Scientist: The target is an antiterminator Q family protein from Oxalobacter, possibly just one domain of it: MTDWADEKLKKWGLFLALKEKGVCGFPAQSPTFRVELSGGSSGTVALVDADVMMIDGIMSRVKAEKPSLFWMGWDWYVKGLPVSSIAFHHRCANKTVYNRMSALKKHVLIGSRDFILKI

The starting minibinder is: SKLEKLILENQIYELALEFFKYMIKEIKKKGIEISEEAFLELVDIYLDIMYLKQKVKQLEKEVKEEAEKERNQ

Modelled complex:
């Protein structure tokens, strides 16, 4: 169960990490360059996988409701920081980071259930 | 033609999504219990169909754009 959520969050994090690094090589506020450098979609926004979009919606809710949890998840899945770095940044023990990532994965499981029940 | 096949594939995925939505609606209406593992499988199936439909729509658009460029030469 949490392995499923972890794989979805990893994919979401990779997508955002590539976008944040500017896969196009330019600042995000330059839409022309972003469109030209978005790769496999000529002059259009690149397709975003449906599971990434679902997870992004769930994470948007986490950000609104539990921002400290969201930002720790960001450090883990988007930045890919080591656990000790995350613990230091968030002023907690390594065990707390693991416990919070477990909680984040449960939010993803619940959110995915809510997603499918609303289609 | 290639375009006709893509339009048909898109119609097939549309029907699959409509059936899936109907099935979920019936599950909710009848209070059918589904394990957590089965819910995740349903989510994965739905997302896979959505992804395939997205890919077919993108290919359809590319084929149409290529045909337009050839006519405008």
């Amino acid at each position: 169960m949490t392995d499923w959520a972890d794989e979805k969050l990893k994919k979401w994090g990779l997508f955002l990490a590539l976008k944040e690094k500017g896969v196009c090589g330019f600042p995000a506020q330059s839409p022309t360059f972003r469109v030209e450098l978005s790769g496999g979609s000529s002059g259009t926004v690149a397709l975003v996988d449906a599971d990434v979009m679902m997870i992004d919606g769930i994470m948007s809710r986490v950000k609104a409701e539990k921002p400290s949890l969201f930002w720790m998840g960001w450090d883990w899945y988007v930045k890919g920081l080591p656990v000790s770095s995350i613990a230091f940044h968030h002023r907690c023990a390594n065990k707390t980071v693991y416990n919070r990532m477990s909680a984040l994965k449960k939010h993803v499981l619940i959110g995915s259930r809510d997603f499918i029940l609303k289609i | 033609s290639k375009l006709e096949k893509l339009i048909l594939e898109n119609q097939i995925y549309e029907l699959a999504l409509e059936f899936f939505k109907y099935m979920i609606k019936e599950i909710k209406k009848k209070g059918i219990e589904i394990s957590e593992e089965a819910f995740l499988e349903l989510v994965d199936i739905y997302l896979d169909i959505m992804y395939l439909k997205q890919k077919v729509k993108q290919l359809e658009k590319e084929v149409k754009e290529e045909a337009e460029k050839e006519r405008n030469q």

All structures and binding outcomes here come from computation, not measurement.

Is L47I bad news for binding?

Colleague: Yes, binding is predicted to suffer. The binder's Leu47, on its second helix, lies against target Ala50, Asp51, Met54 and Phe115. Isoleucine keeps only Asp51. It branches closer to the backbone, which probably stops it from filling this largely hydrophobic patch.

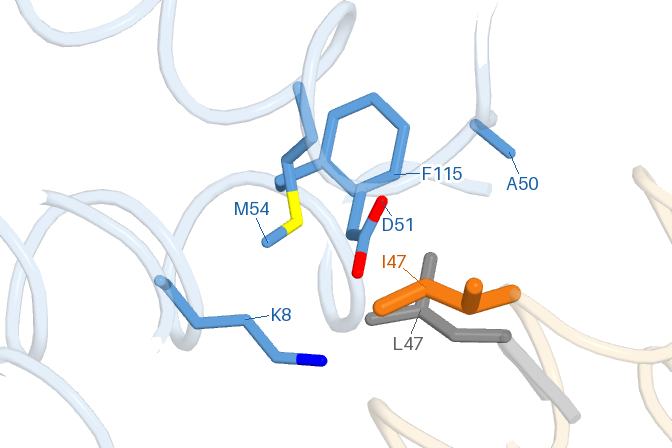
L47I beside target Lys8, Ala50, Asp51, Met54 and Phe115, with the old side chain gray, the new one orange and target residues blue. These views use one predicted model apiece and draw its polar contacts as dashes; the discussion ignores those that don't recur across predictions.

Scientist: I'm worried L42S/D44H/Q54R might wreck binding. Should I be?

Colleague: Yes, binding is predicted to worsen. The binder's Asp44 loses its hydrogen bond to target Trp4 and its salt bridge to Lys8. Binder Gln54 gives up a hydrogen bond to the backbone of target Val48, and Ser42 loses leucine's faint contact with target Ile116. The binder docks differently, and no single change can be blamed.

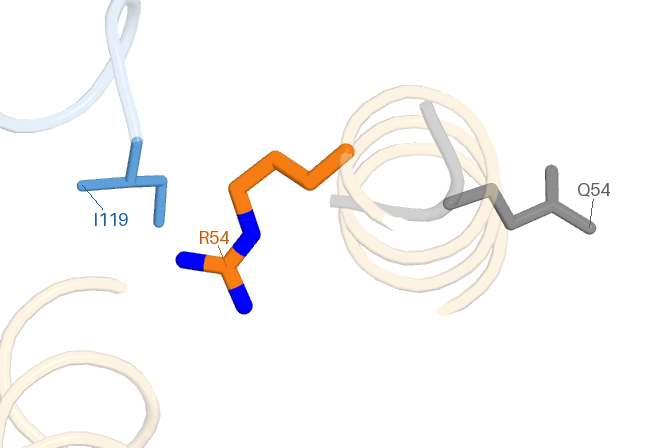
Q54R near target Ile119, with the old binder laid onto the new pose.

Scientist: Does the K61S variant retain less affinity than the best design so far?

Colleague: No, it is predicted to retain about the same. The binder's Lys61 only grazes target Thr44, so serine has little to lose. The change isn't kept.

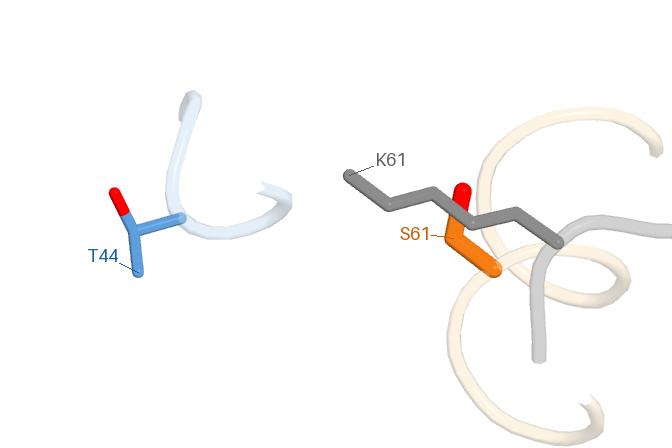
K61S near target Thr44.

Scientist: Evaluate the effect of F20Y/V43M/L47W on affinity.

Colleague: Predicted affinity decreases sharply, and no reliable binding arrangement emerges. The binder's Phe20 normally meets target Ile116 and Ile119, while its Val43 nestles among target Trp4, Met54, Ser112 and Ile116. Enlarging both along with binder Leu47 may overcrowd the interface.

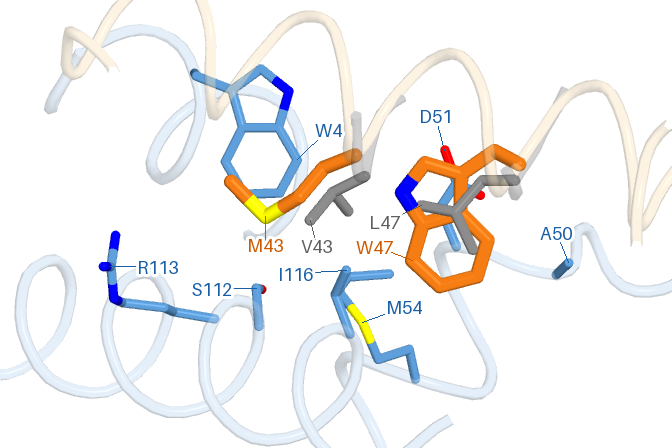
L47W and V43M among target Trp4, Ala50, Asp51, Met54, Ser112, Arg113 and Ile116.

Scientist: What is the expected outcome of E36R/L40W/K61S?

Colleague: Binding is likely much impaired, with no dependable docking. The binder's Glu36 ordinarily touches target Met1, and its Leu40 fits against target Met1, Trp4 and Leu109. K61S was neutral alone, so suspicion falls on the bulky tryptophan or on placing arginine near target Arg113.

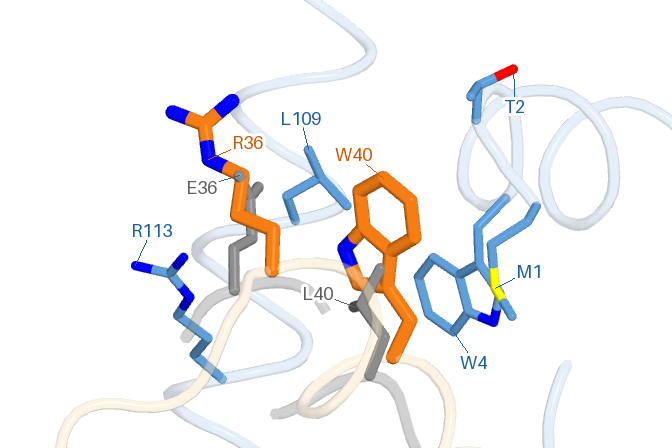
L40W and E36R near target Met1, Thr2, Trp4, Leu109 and Arg113.

Scientist: Would the D44E variant bind less well than the best design so far?

Colleague: Yes, far less well in the prediction. Glutamate keeps the charge, yet loses the links to target Trp4 and Lys8. The binder shifts, pulling its Ile24 off target Ile116 and Ile119 and its Glu36 off Met1. Aspartate's shorter reach seems to matter.

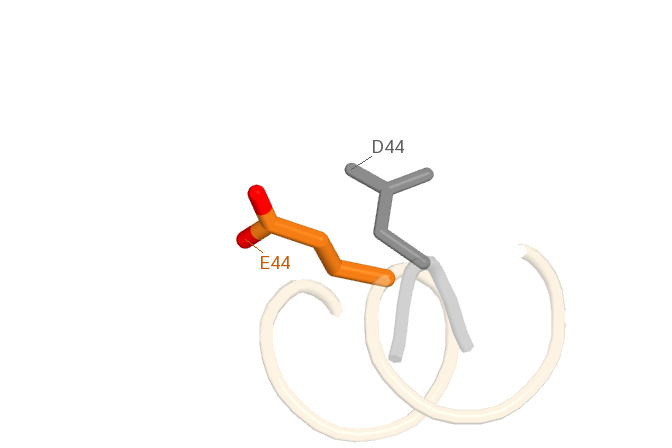
D44E, with the old binder laid onto the new pose and no target residue close enough to draw.

Scientist: Is D44E/Y46E/M50Q bad news for binding?

Colleague: Yes, the prediction is weaker binding, in a different orientation. None of the new side chains holds on to the target. The binder's Tyr46 had covered target Phe115, Ile116 and Ile119, a greasy surface ill suited to glutamate, and its Met50 had brushed target Ala50. D44E is harmful alone, so the other changes are hard to judge.

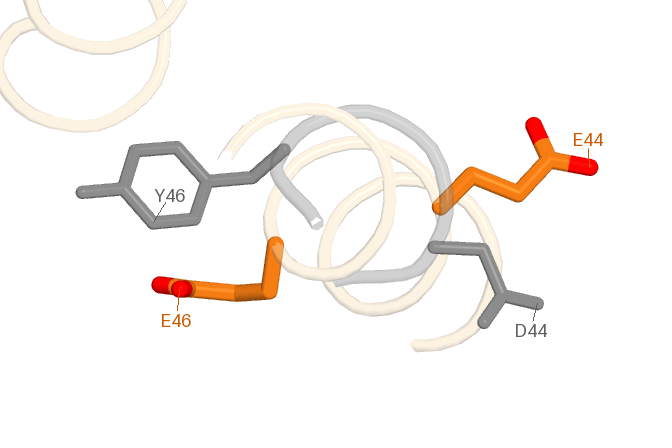
Y46E and D44E, with the old binder laid onto the new pose and no target residue close enough to draw.

Scientist: Should I worry that E9F/D44Q/Y46E might wreck binding?

Colleague: Yes, binding is predicted to worsen greatly, and the binder finds no convincing placement. Its Glu9 had no lasting contact with the target. The likelier causes are losing the charge that pairs with target Lys8 and the ring that covers target Phe115.

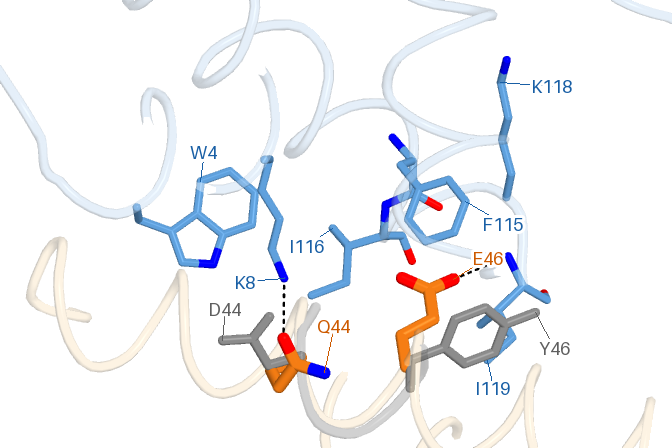
Y46E and D44Q near target Trp4, Lys8, Phe115, Ile116, Lys118 and Ile119.

Scientist: Does K21F/V43Y/K55Y retain less affinity than the best design so far?

Colleague: Yes, much less is predicted, and the model can't settle on a complex. The binder's Lys21 had rested on target Ile119, and its Lys55 on target Leu47. Tyrosine may be awkward in the space that binder Val43 fills, but three new rings arrive together and their effects can't be separated.

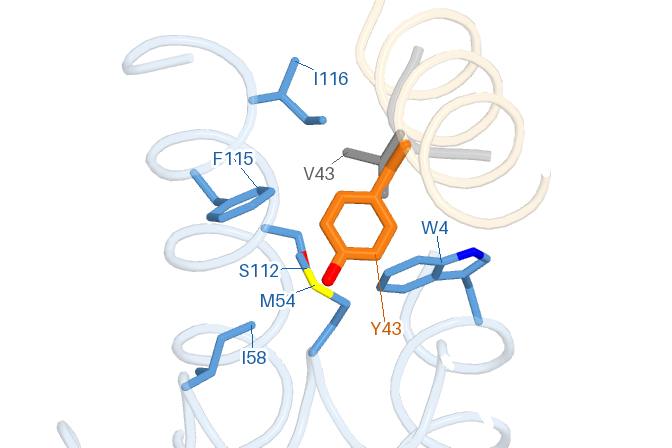
V43Y among target Trp4, Met54, Ile58, Ser112, Phe115 and Ile116.

Scientist: How does L40E/V43T/Q58P affect affinity?

Colleague: Predicted affinity decreases. The binder's Glu40 keeps target Trp4 but loses Met1 and Leu109, and its Thr43 loses target Ser112 and Ile116. Both put polar groups on a mostly nonpolar surface. Binder Pro58 drops glutamine's contact with target Leu47 and may also disturb the helix.

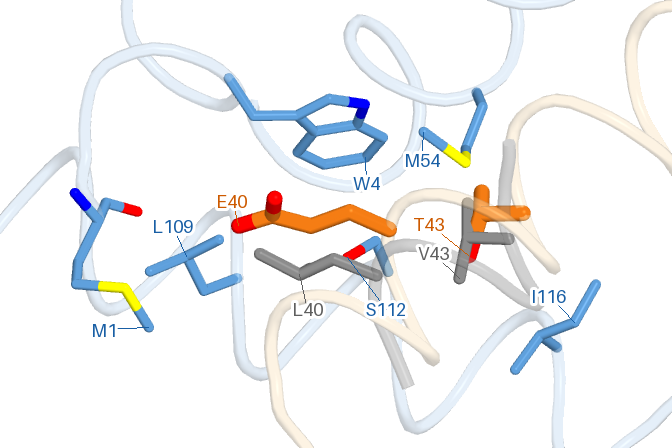
V43T and L40E near target Met1, Trp4, Met54, Leu109, Ser112 and Ile116.

Scientist: What outcome is expected for F39S?

Colleague: Binding is likely improved, and this becomes the best design so far. The binder's Phe39 leaned on target Arg113, Ile116 and Leu117, whereas serine only skims Arg113 and Ile116. However, the backbone of Ile34, in the binder's loop, gains a hydrogen bond to target Arg113. Removing the ring plausibly lets the loop and arginine meet.

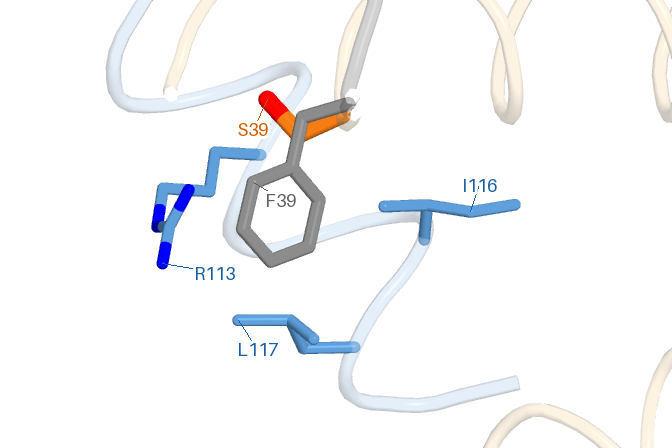
F39S beside target Arg113, Ile116 and Leu117.

Scientist: Would adding E36Q/L47F/E65K make it bind less well?

Colleague: No, it is predicted to bind better, and all three changes join F39S in the best design so far. The binder's Gln36 keeps target Met1, adds Leu109 and Arg113, and hydrogen bonds to the Leu109 backbone. Binder Phe47 meets the same residues as leucine did, perhaps more fully, while Lys65 stays clear of the target. Binder Ser39 settles against target Arg113, though binder Tyr51 leaves target Asp49. The gain can't be assigned to one change.

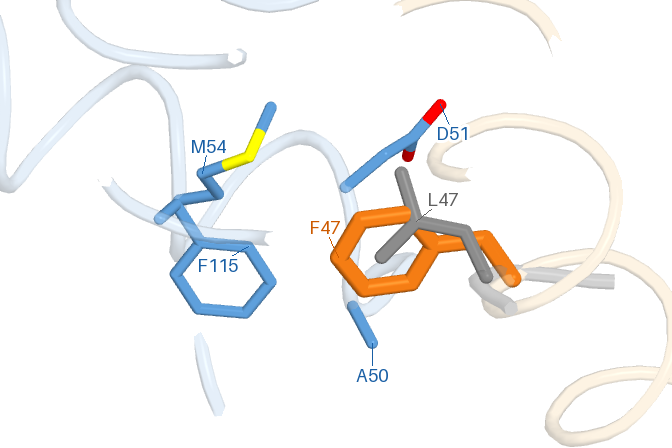
L47F against target Ala50, Asp51, Met54 and Phe115.

Scientist: Is D44L bad news for binding?

Colleague: Yes, very bad news in the prediction. Leucine can form neither the hydrogen bond to target Trp4 nor the salt bridge to Lys8, and it hardly reaches Trp4. This spot appears to need a polar partner despite its hydrophobic surroundings.

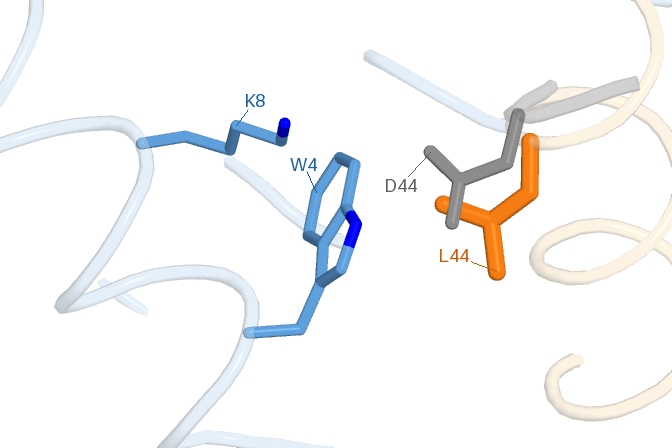
D44L beside target Trp4 and Lys8.

Scientist: I'm worried about K28R/D44E/F47Y. Should I be?

Colleague: Yes, binding is predicted to worsen greatly, though most contacts survive. The binder's Arg28 keeps the hydrogen bond to the backbone of target Leu117 but no longer nestles against that residue. Binder Glu44 keeps both polar links but loses the close fit with target Trp4, and binder Tyr47 has phenylalanine's partners. D44E is a suspect from its earlier showing, but the contacts don't explain so large a drop.

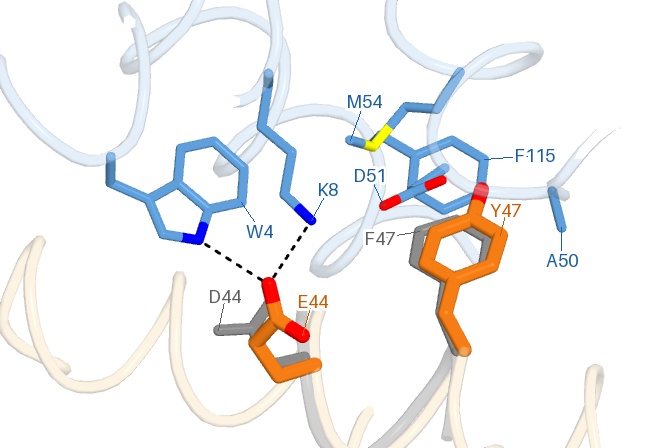
F47Y and D44E near target Trp4, Lys8, Ala50, Asp51, Met54 and Phe115.

Scientist: Does V43Y alone retain less affinity than the best design so far?

Colleague: Yes, it is predicted to retain less. Tyrosine actually reaches further, adding target Lys8, Phe115 and a hydrogen bond to Asp51. But the binder's Asp44 ends up near the like charge of target Asp51, and its Gln36 loses its fit against target Leu109. Accommodating the ring seems to cost more than the new contacts repay.

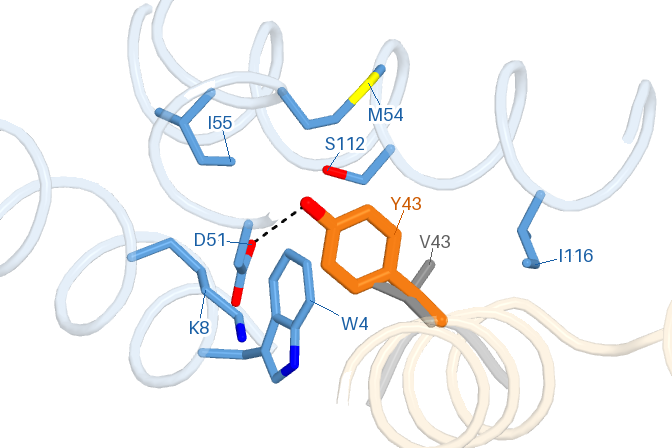
V43Y among target Trp4, Lys8, Asp51, Met54, Ile55, Ser112 and Ile116.

Scientist: Evaluate the effect of V43I on affinity.

Colleague: Predicted affinity decreases. Isoleucine touches target Trp4, Met54, Ser112 and Ile116 just as valine does, so the contacts offer no explanation. The space may be too snug for even one more carbon.

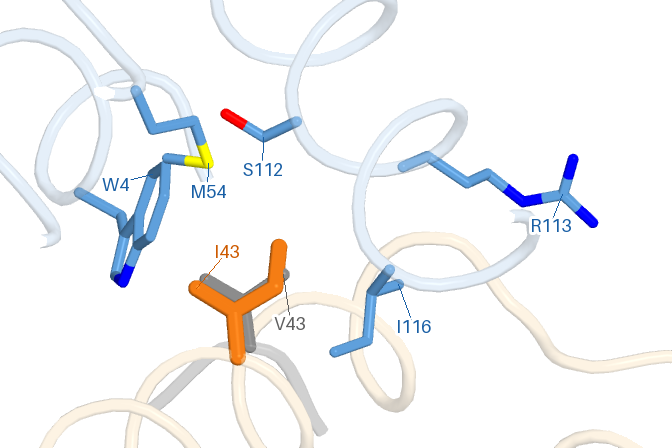
V43I among target Trp4, Met54, Ser112, Arg113 and Ile116.

Scientist: Report the expected outcome of L40G.

Colleague: Binding is likely much impaired. Glycine makes a backbone hydrogen bond to target Trp4, but leucine's hydrophobic cover over Met1, Trp4 and Leu109 is gone. The binder's Gln36 also loses its hydrogen bond to target Leu109 and its contact with Arg113. Glycine probably leaves a cavity and may loosen the helix.

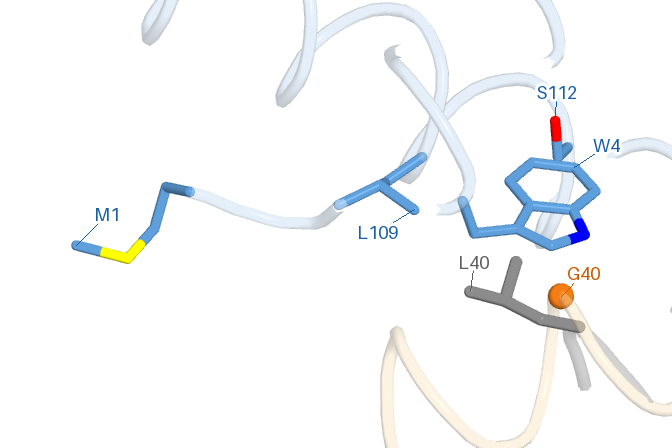
L40G near target Met1, Trp4, Leu109 and Ser112.

Scientist: Would I34V/S39K/F47L bind less well than the best design so far?

Colleague: Yes, it is expected to bind far less well. The binder's Val34 loses the loop's hold on target Arg113 and Leu117, and its Leu47 misses target Phe115. Binder Lys39 touches target Arg113 and Leu117, but brings a positive charge next to the arginine. Binder Gln36 leaves target Met1 and Leu109, hydrogen bonding to Arg113 instead. Any of these could contribute.

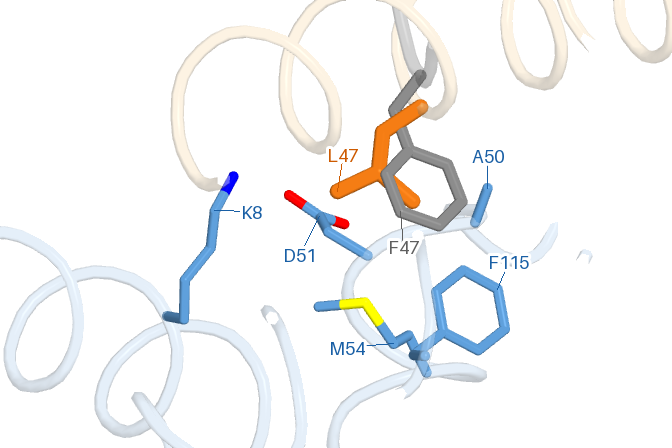
F47L near target Lys8, Ala50, Asp51, Met54 and Phe115.

Scientist: Is Q36F bad news for binding?

Colleague: No, it is predicted to be neither good nor bad, and it isn't kept. The ring lies against target Leu109, Ile110 and Arg113. Glutamine's contact with target Met1 and its hydrogen bond disappear, as does the bond from binder Ile34 to target Arg113. Hydrophobic contact appears to make up for them.

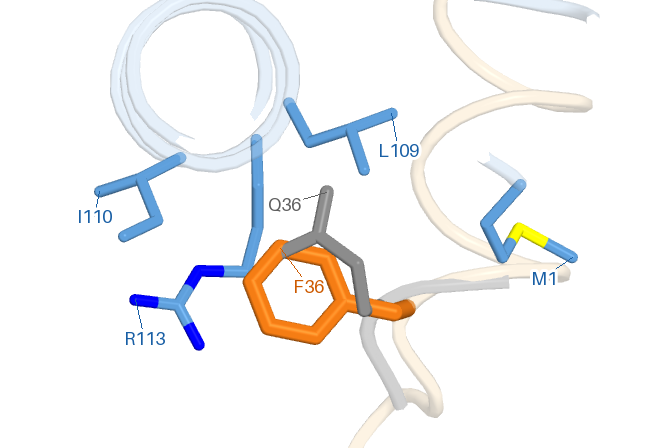
Q36F near target Met1, Leu109, Ile110 and Arg113.

Scientist: Which design is best overall?

Colleague: The one carrying E36Q/F39S/L47F/E65K. It is predicted to bind far better than the start, with a confidently modelled interface: SKLEKLILENQIYELALEFFKYMIKEIKKKGIEISQEASLELVDIYFDIMYLKQKVKQLEKEVKKEAEKERNQ

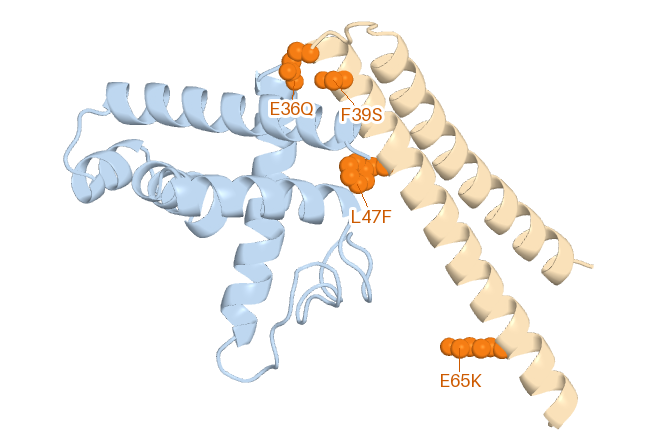
The final complex, with the target pale blue, the binder pale orange and the side chains that differ from the start as orange spheres.

Scientist: So what does this target want from a binder?

Colleague: The predictions favor a closely fitted hydrophobic face on the binder's second helix: leucine at 40 against target Met1, Trp4 and Leu109, valine at 43 between target Trp4, Met54 and Ile116, and phenylalanine at 47 against target Met54 and Phe115, although that ring was never introduced alone. The binder's Tyr46 and its first-helix Phe20, Lys21, Ile24 and Lys28 cover the target's end, from Phe115 to Ile119.

They also favor aspartate at binder position 44 for target Trp4 and Lys8, and a small serine at 39, which seems to give the loop access to target Arg113. Binder position 36 accepts glutamine or phenylalanine.

In the binder, the predictions argue against isoleucine at 47, anything larger than valine at 43, removing the side chain at 40, and replacing Asp44, even with glutamate. Variants that put acidic residues at 40 or 46 also fare poorly, though always alongside other changes.